# Substitutions in a nanobody modeled against an Appr-1-p processing enzyme

The target was an Appr-1-p processing enzyme family protein from Coprothermobacter, possibly a single domain of it.

Target sequence: MKVFLFKGDLTTLDVDAVVNAANGIGPMGGGVAYAIKKVGGHEIEQEAIKRCQEEGPFKPGQVYVTTGGSRWKYVIHAVTMMYPAEPADYDSAGEALAKAIKKAVDLGVTSVAVPALGMGVGGLEPRALAQVYANVFKRLKDEPLNIVVSAFDKTFLMELISALD

Starting nanobody, numbered sequentially: QVQLQESGGGLVEAGGSLRLSCLGSGLFSDLYWVGWFRQAPGKEREFVASIFKEEGYTNYADSVKGRFTISRDNAKNTVYLQMSSLKPEDTAVYYCAGERDGGGPVWGQGTQVTVSS

A model of the two together, with the target as the first chain:
């Protein structure tokens, strides 16, 4: 597994799939979810809502897959909160990241972009989340996948570089 | 700008019914999703029910399924929470919240519901 870091907007990356920082009921109205919907199209959200109605609500740490719309092969929805505006937690963010990586491999994609799951509205701190990410990447180091970690927060990216040493 | 105002709270006996209203002003039609949350003293805020702007999609917390019904009247810019078979554990401040594309959540001020045993 190769890990790349990018300071910027995840939706600008040329990757096979993107990971969404999702709630468990489907709406994509804020944060990285809104950016994904705006670039990839409304059908991503329509499928997410339908999937959550049929199989959900999804719990923090779970993942599900939708169309990638016009931009990607897939969107992998990594659930960090069941309902909008709930706080995230580190264990669920780590579990969701790990399941998203495994799901990307199972889908046969070779490149995936991931955001800083649970930061922003979710309230997780950059330094602690960077350790969670590093631990997941070390456990899954042999997976046949290129991962681009995309964030605007410099502290998160710098701590992740340091922790991957 | 959108603003939400809850009403219809009050004191009710166990087994009784109450209807809460969430009135929206401003760009209420921009809310693709409206939900009800509640917070009892000393507890974290918890989800109760939600309704999408699109036809018929609703979600309920397990604790209220079969007792509470959420509905939306777009002509009146109002979302309702019909509560029946009320229990003392339903006592809380009830908040409505909505979400619009590109914005964060919008919250109302809350309305107190007290269920006496």
């Amino acid at each position: 597994m190769k890990v790349f870091l990018f300071k910027g907007d995840l939706t600008t990356l040329d990757v096979d799939a993107v990971v969404n920082a999702a709630n468990g009921i489907g709406p994509m109205g804020g944060g990285v979810a809104y950016a994904i919907k705006k670039v990839g199209g409304h059908e991503i959200e329509q499928e997410a809502i339908k999937r959550c109605q049929e199989e959900g609500p999804f719990k923090p740490g779970q993942v599900y897959v939708t169309t990638g719309g016009s931009r990607w092969k897939y969107v992998i929805h990594a659930v960090t909160m069941m309902y909008p505006a709930e706080p995230a937690d580190y264990d669920s963010a780590g579990e969701a990241l790990a399941k998203a990586i495994k799901k990307a491999v199972d889908l046969g994609v070779t490149s995936v972009a991931v955001p800083a799951l649970g930061m922003g509205v979710g309230g997780l701190e950059p330094r602690a989340l960077a350790q969670v990410y590093a631990n997941v990447f070390k456990r899954l180091k042999d997976e046949p996948l290129n991962i681009v970690v995309s964030a605007f927060d410099k502290t998160f990216l710098m701590e992740l570089i340091s922790a991957l040493d | 700008q959108v603003q939400l105002q809850e009403s219809g709270g009050g004191l009710v006996e166990a087994g009784g019914s109450l209807r809460l209203s969430c009135l929206g002003s401003g760009l209420f039609s921009d809310l693709y999703w409206v939900g009800w949350f509640r917070q009892a003293p000393g507890k974290e805020r918890e989800f109760v029910a939600s309704i999408f702007k699109e036809e018929g999609y609703t979600n309920y917390a397990d604790s209220v399924k079969g007792r509470f019904t959420i509905s939306r009247d777009n002509a009146k810019n109002t979302v309702y929470l019909q509560m029946s078979s009320l229990k003392p554990e339903d006592t809380a401040v009830y908040y409505c919240a909505g979400e619009r594309d590109g914005g964060g959540p919008v919250w109302g001020q809350g309305t107190q519901v007290t269920v006496s045993s």

All structures and effects on binding were computed, and none has been tested experimentally.

## F52V + D101Y

The starting nanobody had no reliable pose, so neither F52 in CDR2 nor D101 in CDR3 had assignable contacts. With F52V + D101Y, its predicted hold on the target was far firmer, and this variant became the incumbent. V52 lay against target loop residue P27, and Y101 against target helix residue Y34. Both pairings offered nonpolar contact, which aspartate supplies poorly, but their contributions could not be separated.

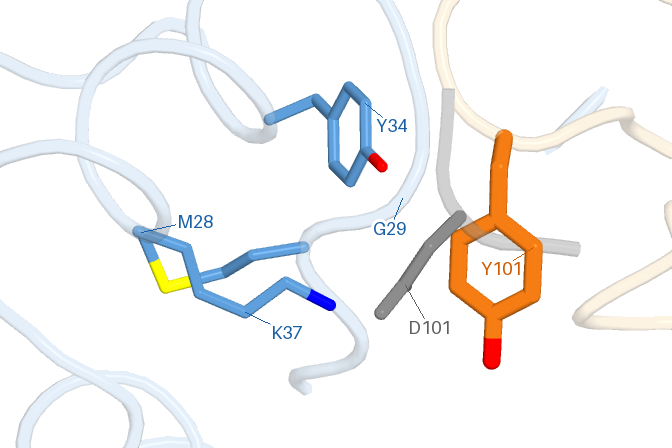
D101Y near target M28, G29, Y34 and K37, with the old side chain gray, the new one orange and target residues blue. The close-ups each come from a single predicted structure, whose polar contacts are dashed; a bond that most other predictions lack is treated as absent in the text.

## Y32F + Y101H

Y32 in CDR1 rested on target P27 and G29, and Y101 on target Y34. In the model, Y32F + Y101H seemed to hurt greatly. F32 kept the same partners, and H101 met target G29 as well as Y34. The contacts therefore did not explain the loss, though either a missing hydroxyl or the smaller, more polar histidine ring may have mattered.

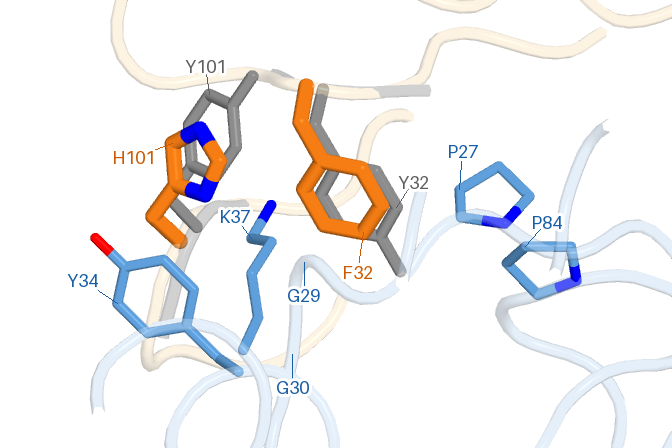
Y32F + Y101H with target P27, G29, Y34 and nearby residues.

## Y101M + G103V

Y101 contacted target Y34, while G103 in CDR3 grazed target G30, G31 and V121. Y101M + G103V was predicted to compromise binding severely, and no dependable pose remained. A branched side chain at 103 may have crowded the target's glycine-rich loop or restricted the CDR3 backbone.

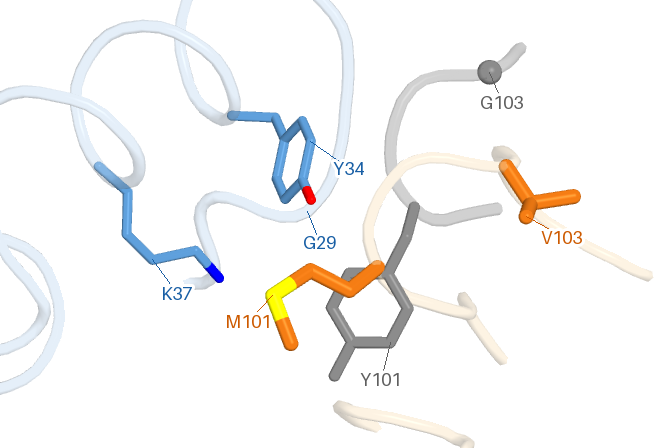
Y101M + G103V with target G29, Y34 and K37.

## T58L + Y101M

T58 in CDR2 lightly touched target Q53, and Y101 still lay on target Y34. T58L + Y101M gave a predicted affinity gain and became the incumbent. M101 preserved the Y34 contact, whereas L58 had no steady partner. Binder Y57 gained packing and a backbone hydrogen bond at target I25, while binder E99 lost its bond to the target A85 backbone. Better seating of CDR2 may have outweighed that loss. Methionine's acceptability here also pointed to G103V as the preceding variant's likelier problem.

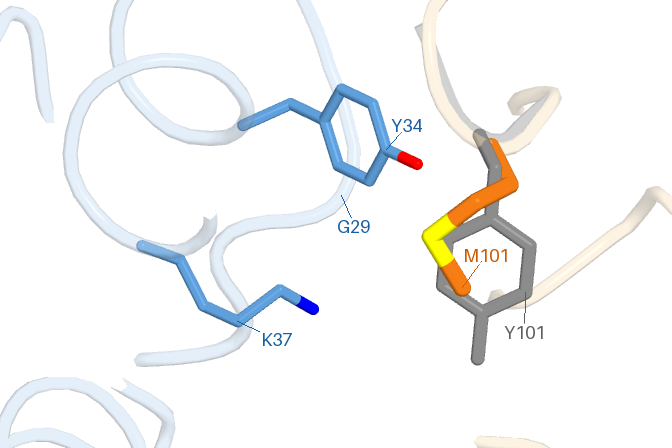
Y101M with target G29, Y34 and K37.

## R100Y + G103A

In CDR3, R100 brushed target G29 and G30, and G103 brushed target G30 and G31. Predicted affinity for R100Y + G103A fell sharply, and the model no longer placed the nanobody reliably. This again suggested that position 103 needed glycine, although the tyrosine at 100 could also have been responsible.

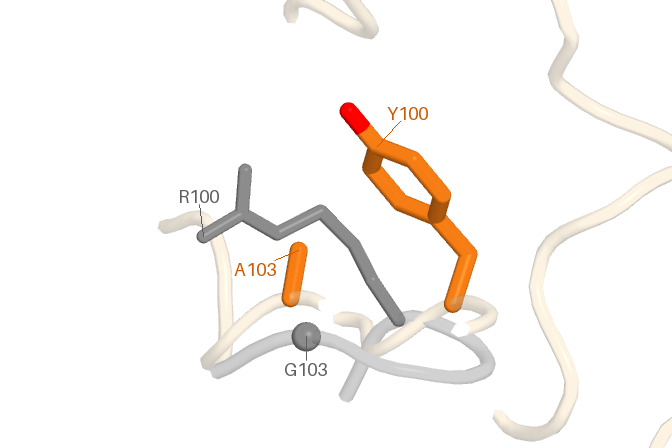
R100Y + G103A, with no target residue close enough to be drawn.

## Y32F + E55L

Y32 lay against target P27 and G29, while E55 in CDR2 had no consistent partner. Compared with the incumbent, Y32F + E55L had a much looser modeled hold. F32 retained its contacts and L55 reached target helix residue I49, but binder Y57 lost its hydrogen bond to target I25. The added hydrophobic contact apparently did not compensate. The repeated decline with Y32F hinted at a role for the hydroxyl without isolating it.

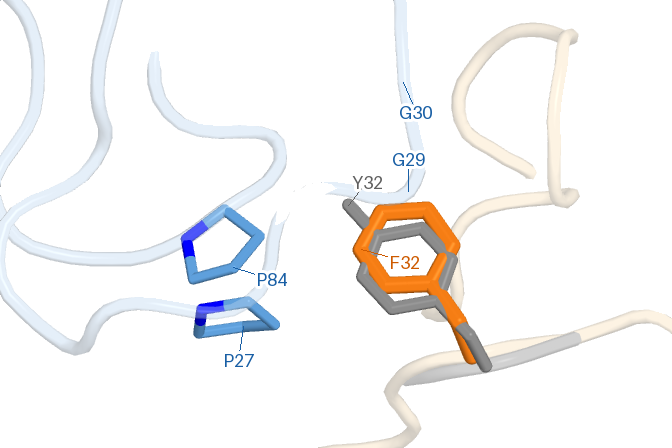
Y32F with target P27, G29, G30 and P84.

## E55K + P105G

E55 lacked a steady contact, whereas P105 in CDR3 sat against target A85 and V121. E55K + P105G seemed to hurt predicted binding. K55 only skimmed target Q46, and G105 only target A85. Binder E99 and W107 gained hydrogen bonds to the A85 backbone, but binder Y32 left target P27, and binder Y57 lost its bond and packing at target I25. Removing proline's rigid, nonpolar ring may have let the nanobody tilt away from these residues.

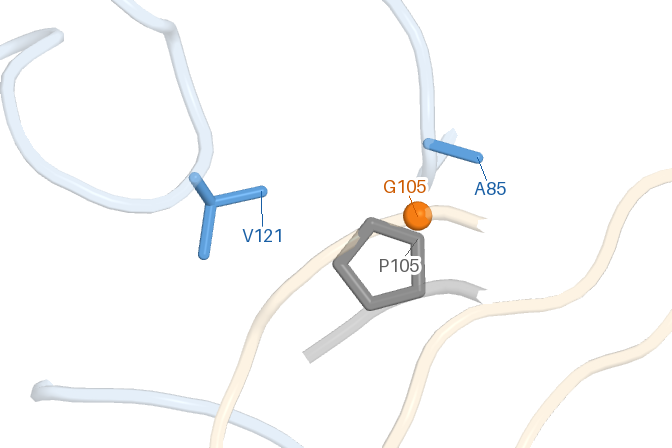
P105G with target A85 and V121.

## Y57R + N59D

In CDR2, Y57 hydrogen-bonded to the target I25 backbone and contacted target I25, P27, I49 and Q53, while N59 met target Y83. Y57R + N59D would probably impair binding greatly. R57 kept only the interactions with I25, and D59 stayed on Y83. The hydrogen bond thus appeared insufficient without the ring's broad coverage, though the new charge at 59 may also have been costly.

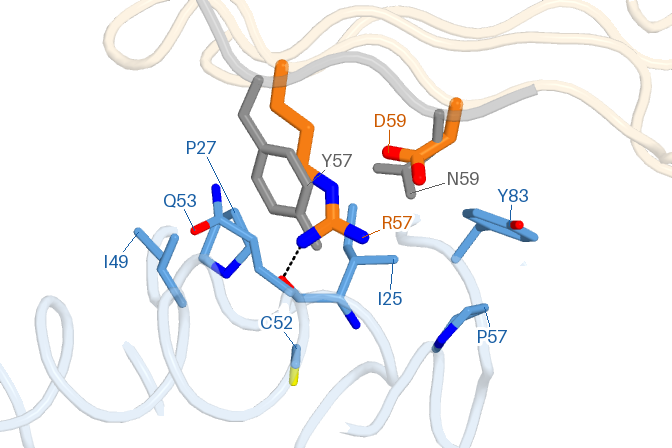
Y57R + N59D with target I25, P27, I49, Q53, Y83 and their neighbors.

## Y57N + N59F

Y57 bridged the target's I25 loop and I49 helix, and N59 adjoined target Y83. Y57N + N59F produced a large predicted affinity loss and left no trustworthy pose. Asparagine was probably too short and polar to span that surface, and a ring at 59 evidently did not make up for it.

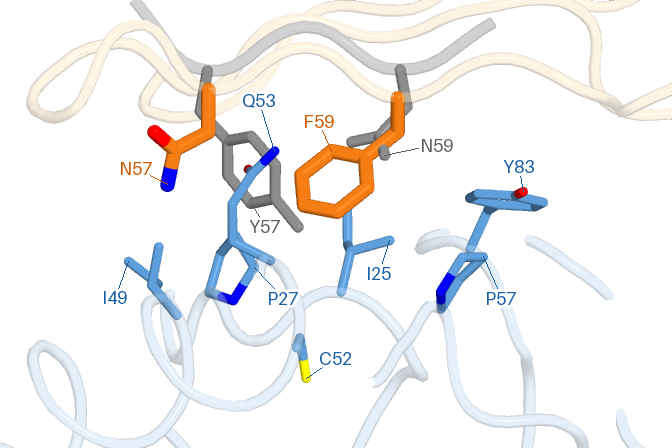
Y57N + N59F with target I25, P27, I49, Q53, Y83 and their neighbors.

## G102E + G104N

In CDR3, G102 formed a backbone-to-backbone hydrogen bond with target G29, and G104 grazed target V121. Predicted affinity for G102E + G104N dropped steeply. E102 had no stable contact, and N104 remained marginal against V121. Glycine permits close backbone approach and unusual turns, either of which these side chains may have prevented.

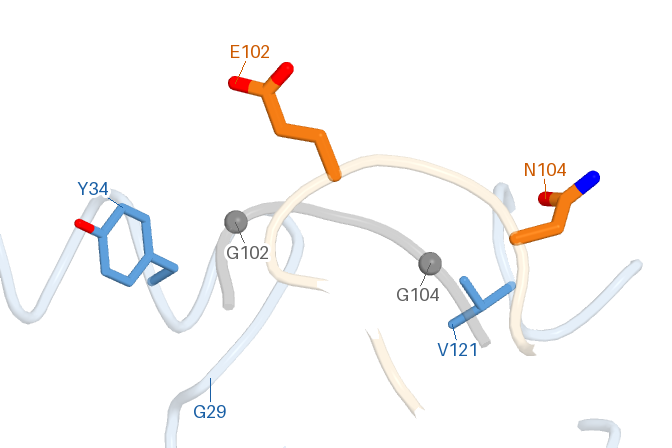
G102E + G104N with target G29, Y34 and V121.

## E99L + R100E

E99 in CDR3 rested on target P84, and R100 lightly met target G29 and G30. The modeled hold of E99L + R100E was looser than the incumbent's. L99 scarcely reached P84 and E100 only brushed G29, although binder framework residue F37 gained contact with target A85. Leucine's shape may have fitted less well, or the charge reversal at 100 may have disturbed the loop.

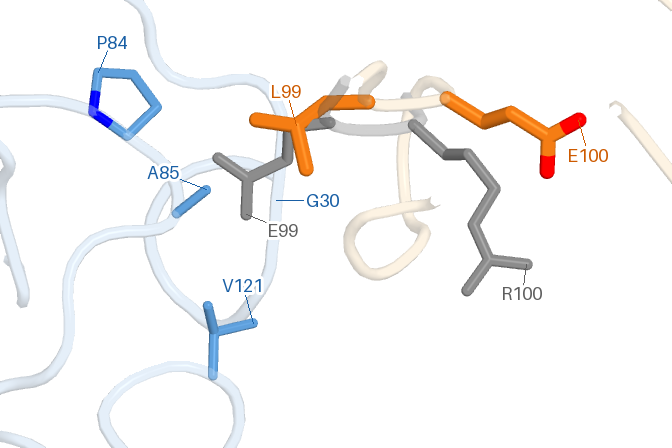
E99L + R100E with target G30, P84, A85 and V121.

## Y57D + P105S

Y57 engaged target I25, P27, I49 and Q53, and P105 engaged target A85 and V121. Y57D + P105S appeared to harm predicted binding substantially. D57 retained only a faint contact with I49, S105 only faint contacts with proline's partners, and binder Y32 came off target P27. Small polar residues probably left two largely nonpolar patches poorly covered.

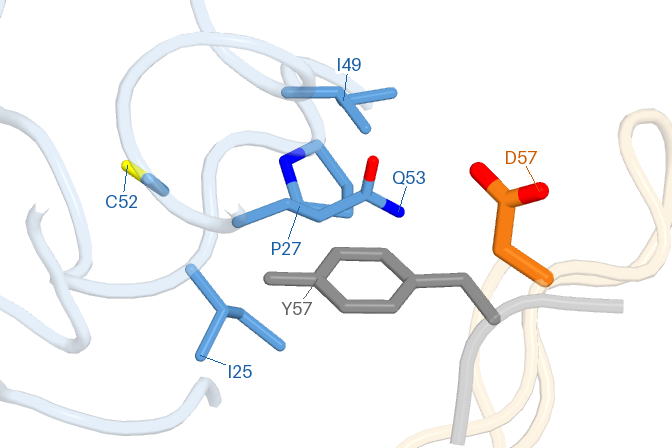
Y57D with target I25, P27, I49, C52 and Q53.

## Y57R + E99A

Y57 spanned the target surface from I25 to Q53, and E99 contacted target P84. Binding was expected to suffer severely with Y57R + E99A. A99 still met P84, but R57 contacted only Q53 and lacked the I25 hydrogen bond. Arginine had now settled in different ways, neither reproducing the tyrosine's coverage, which made position 57 the likelier cause.

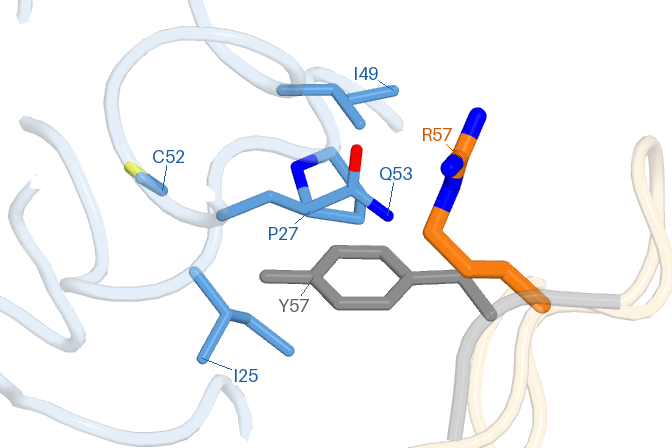
Y57R with target I25, P27, I49, C52 and Q53.

## Y32L + N59F

Y32 contacted target P27 and G29, and N59 contacted target Y83. Y32L + N59F brought a large loss in predicted affinity. The pose shifted, leaving L32 in glancing contact with target P27, M28, G29, K37 and E45, and F59 against target C52 and Q53. Binder V52 gained target I49, but binder Y57 lost target I25 and binder F37 lost target E86. Either the missing ring at 32 or the added bulk at 59 could have displaced the nanobody.

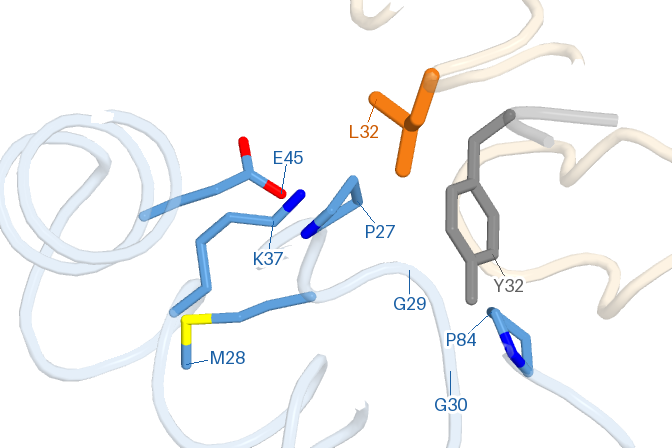
Y32L with target P27, M28, G29, K37, E45 and nearby residues.

## N59V + M101V

N59 lay against target Y83, and M101 against target Y34. Predicted affinity for N59V + M101V rose, making it the incumbent. V59 contacted target I25 instead, and V101 kept Y34. Binder Y57 gave up its packing with I25 but retained the hydrogen bond, while binder G102 lost its bond to target G29. Compact hydrophobic side chains may have fitted well enough to offset these losses, though neither substitution was isolated.

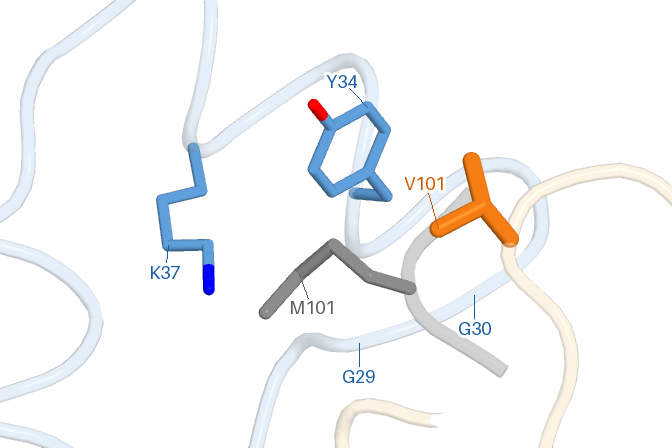
M101V with target G29, G30, Y34 and K37.

## L58T + V59Y

L58 had no persistent target contact, and V59 rested on target I25. L58T + V59Y had a looser predicted hold than the incumbent. T58 grazed target Q53, and Y59 reached target I25, Q53 and P57. However, binder Y32 lost the packing and hydrogen bond it had in the incumbent with target E45, and binder Y57 lost its bond to target I25. The larger ring may have made its contacts at their expense.

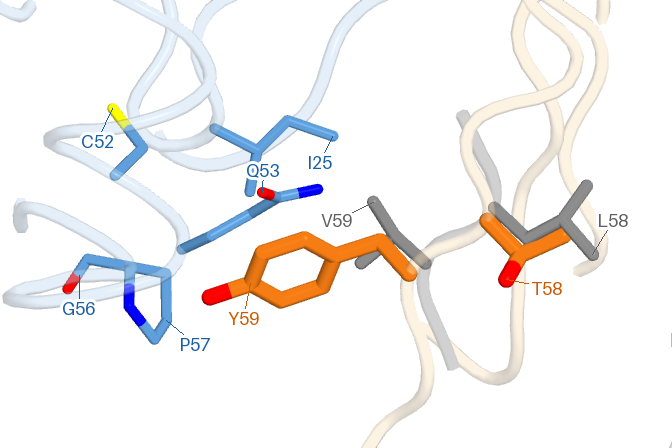
L58T + V59Y with target I25, C52, Q53, G56 and P57.

## L58T + V101Y

L58 remained without a steady partner, and V101 lay on target Y34. In the model, L58T + V101Y seemed to hurt considerably. T58 also lacked a partner. In a shifted pose, Y101 contacted target M28, G29 and Y34 and hydrogen-bonded to target K37 and E45. Binder Y32 lost E45, binder W33 lost target P27 while gaining A85, and binder E54 approached the like charge of target E45. Binder Y57 regained packing with target I25. Because tyrosine at 101 had featured in an earlier gain, any cost probably depended on context, perhaps through competition with Y32.

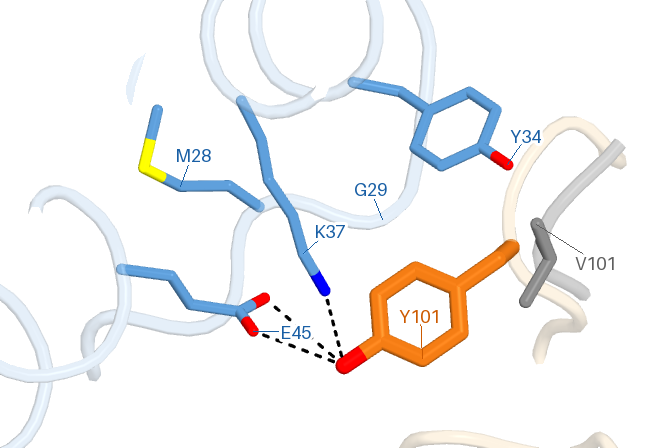
V101Y with target M28, G29, Y34, K37 and E45, the old binder laid onto the new pose.

## S50F + V59I

S50 in CDR2 skimmed target I25, which V59 contacted more fully. S50F + V59I was predicted to compromise binding heavily. F50 met target I25 and P84, and I59 stayed on I25. Binder W33 lost target P27, binder F37 lost target E86, and binder Y57 lost its I25 hydrogen bond, while binder E55 neared the negative charge of target E45. Added bulk around I25 probably wedged the surfaces apart.

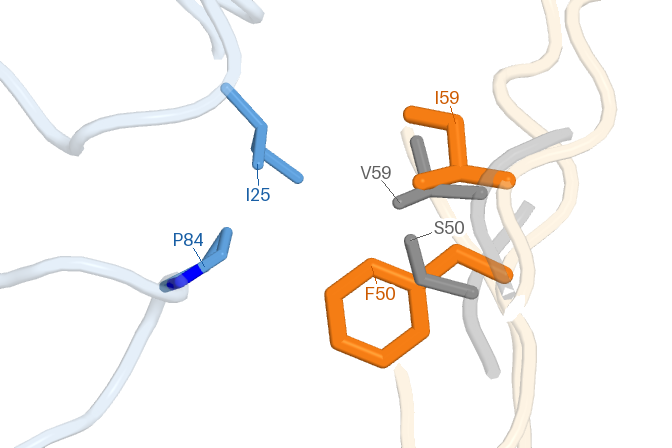
S50F + V59I with target I25 and P84.

## What the predictions favor

The best design was the N59V + M101V variant, which carried F52V, T58L, N59V and D101V relative to the start. It had a confidently modeled interface and far stronger predicted binding than the starting nanobody.

Final sequence: QVQLQESGGGLVEAGGSLRLSCLGSGLFSDLYWVGWFRQAPGKEREFVASIVKEEGYLVYADSVKGRFTISRDNAKNTVYLQMSSLKPEDTAVYYCAGERVGGGPVWGQGTQVTVSS

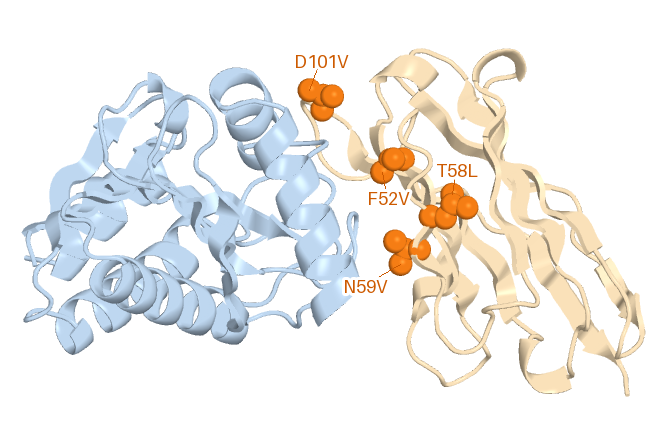
The final complex, with the target pale blue, the binder pale orange and side chains differing from the start as orange spheres.

The predictions favored tyrosine at binder positions 32 and 57, each combining ring contact at target P27 with a hydrogen bond, to target E45 and the target I25 backbone respectively. Compact hydrophobic residues suited binder positions 52, 59 and 101, facing target P27, I25 and Y34, although 101 also accommodated methionine or tyrosine in earlier incumbents. Leucine at binder position 58 accompanied a gain without steady target contact.

Binder W33 lay across target I25, P27 and P84, and binder E99 met target G29, G30 and P84. Framework aromatics F37, F47 and W107, together with the binder's P105, covered the target loop from Y83 to E86, with P105 also reaching target V121.

The predictions argued against replacing binder glycines 102 to 104, removing the rings at 32, 57 or 105, adding bulk at 50 or 59, and bringing acidic residues close to target E45. These preferences were inferred from paired substitutions, and they consistently favored preserving the CDR1 and CDR2 contacts over adding new ones that displaced them.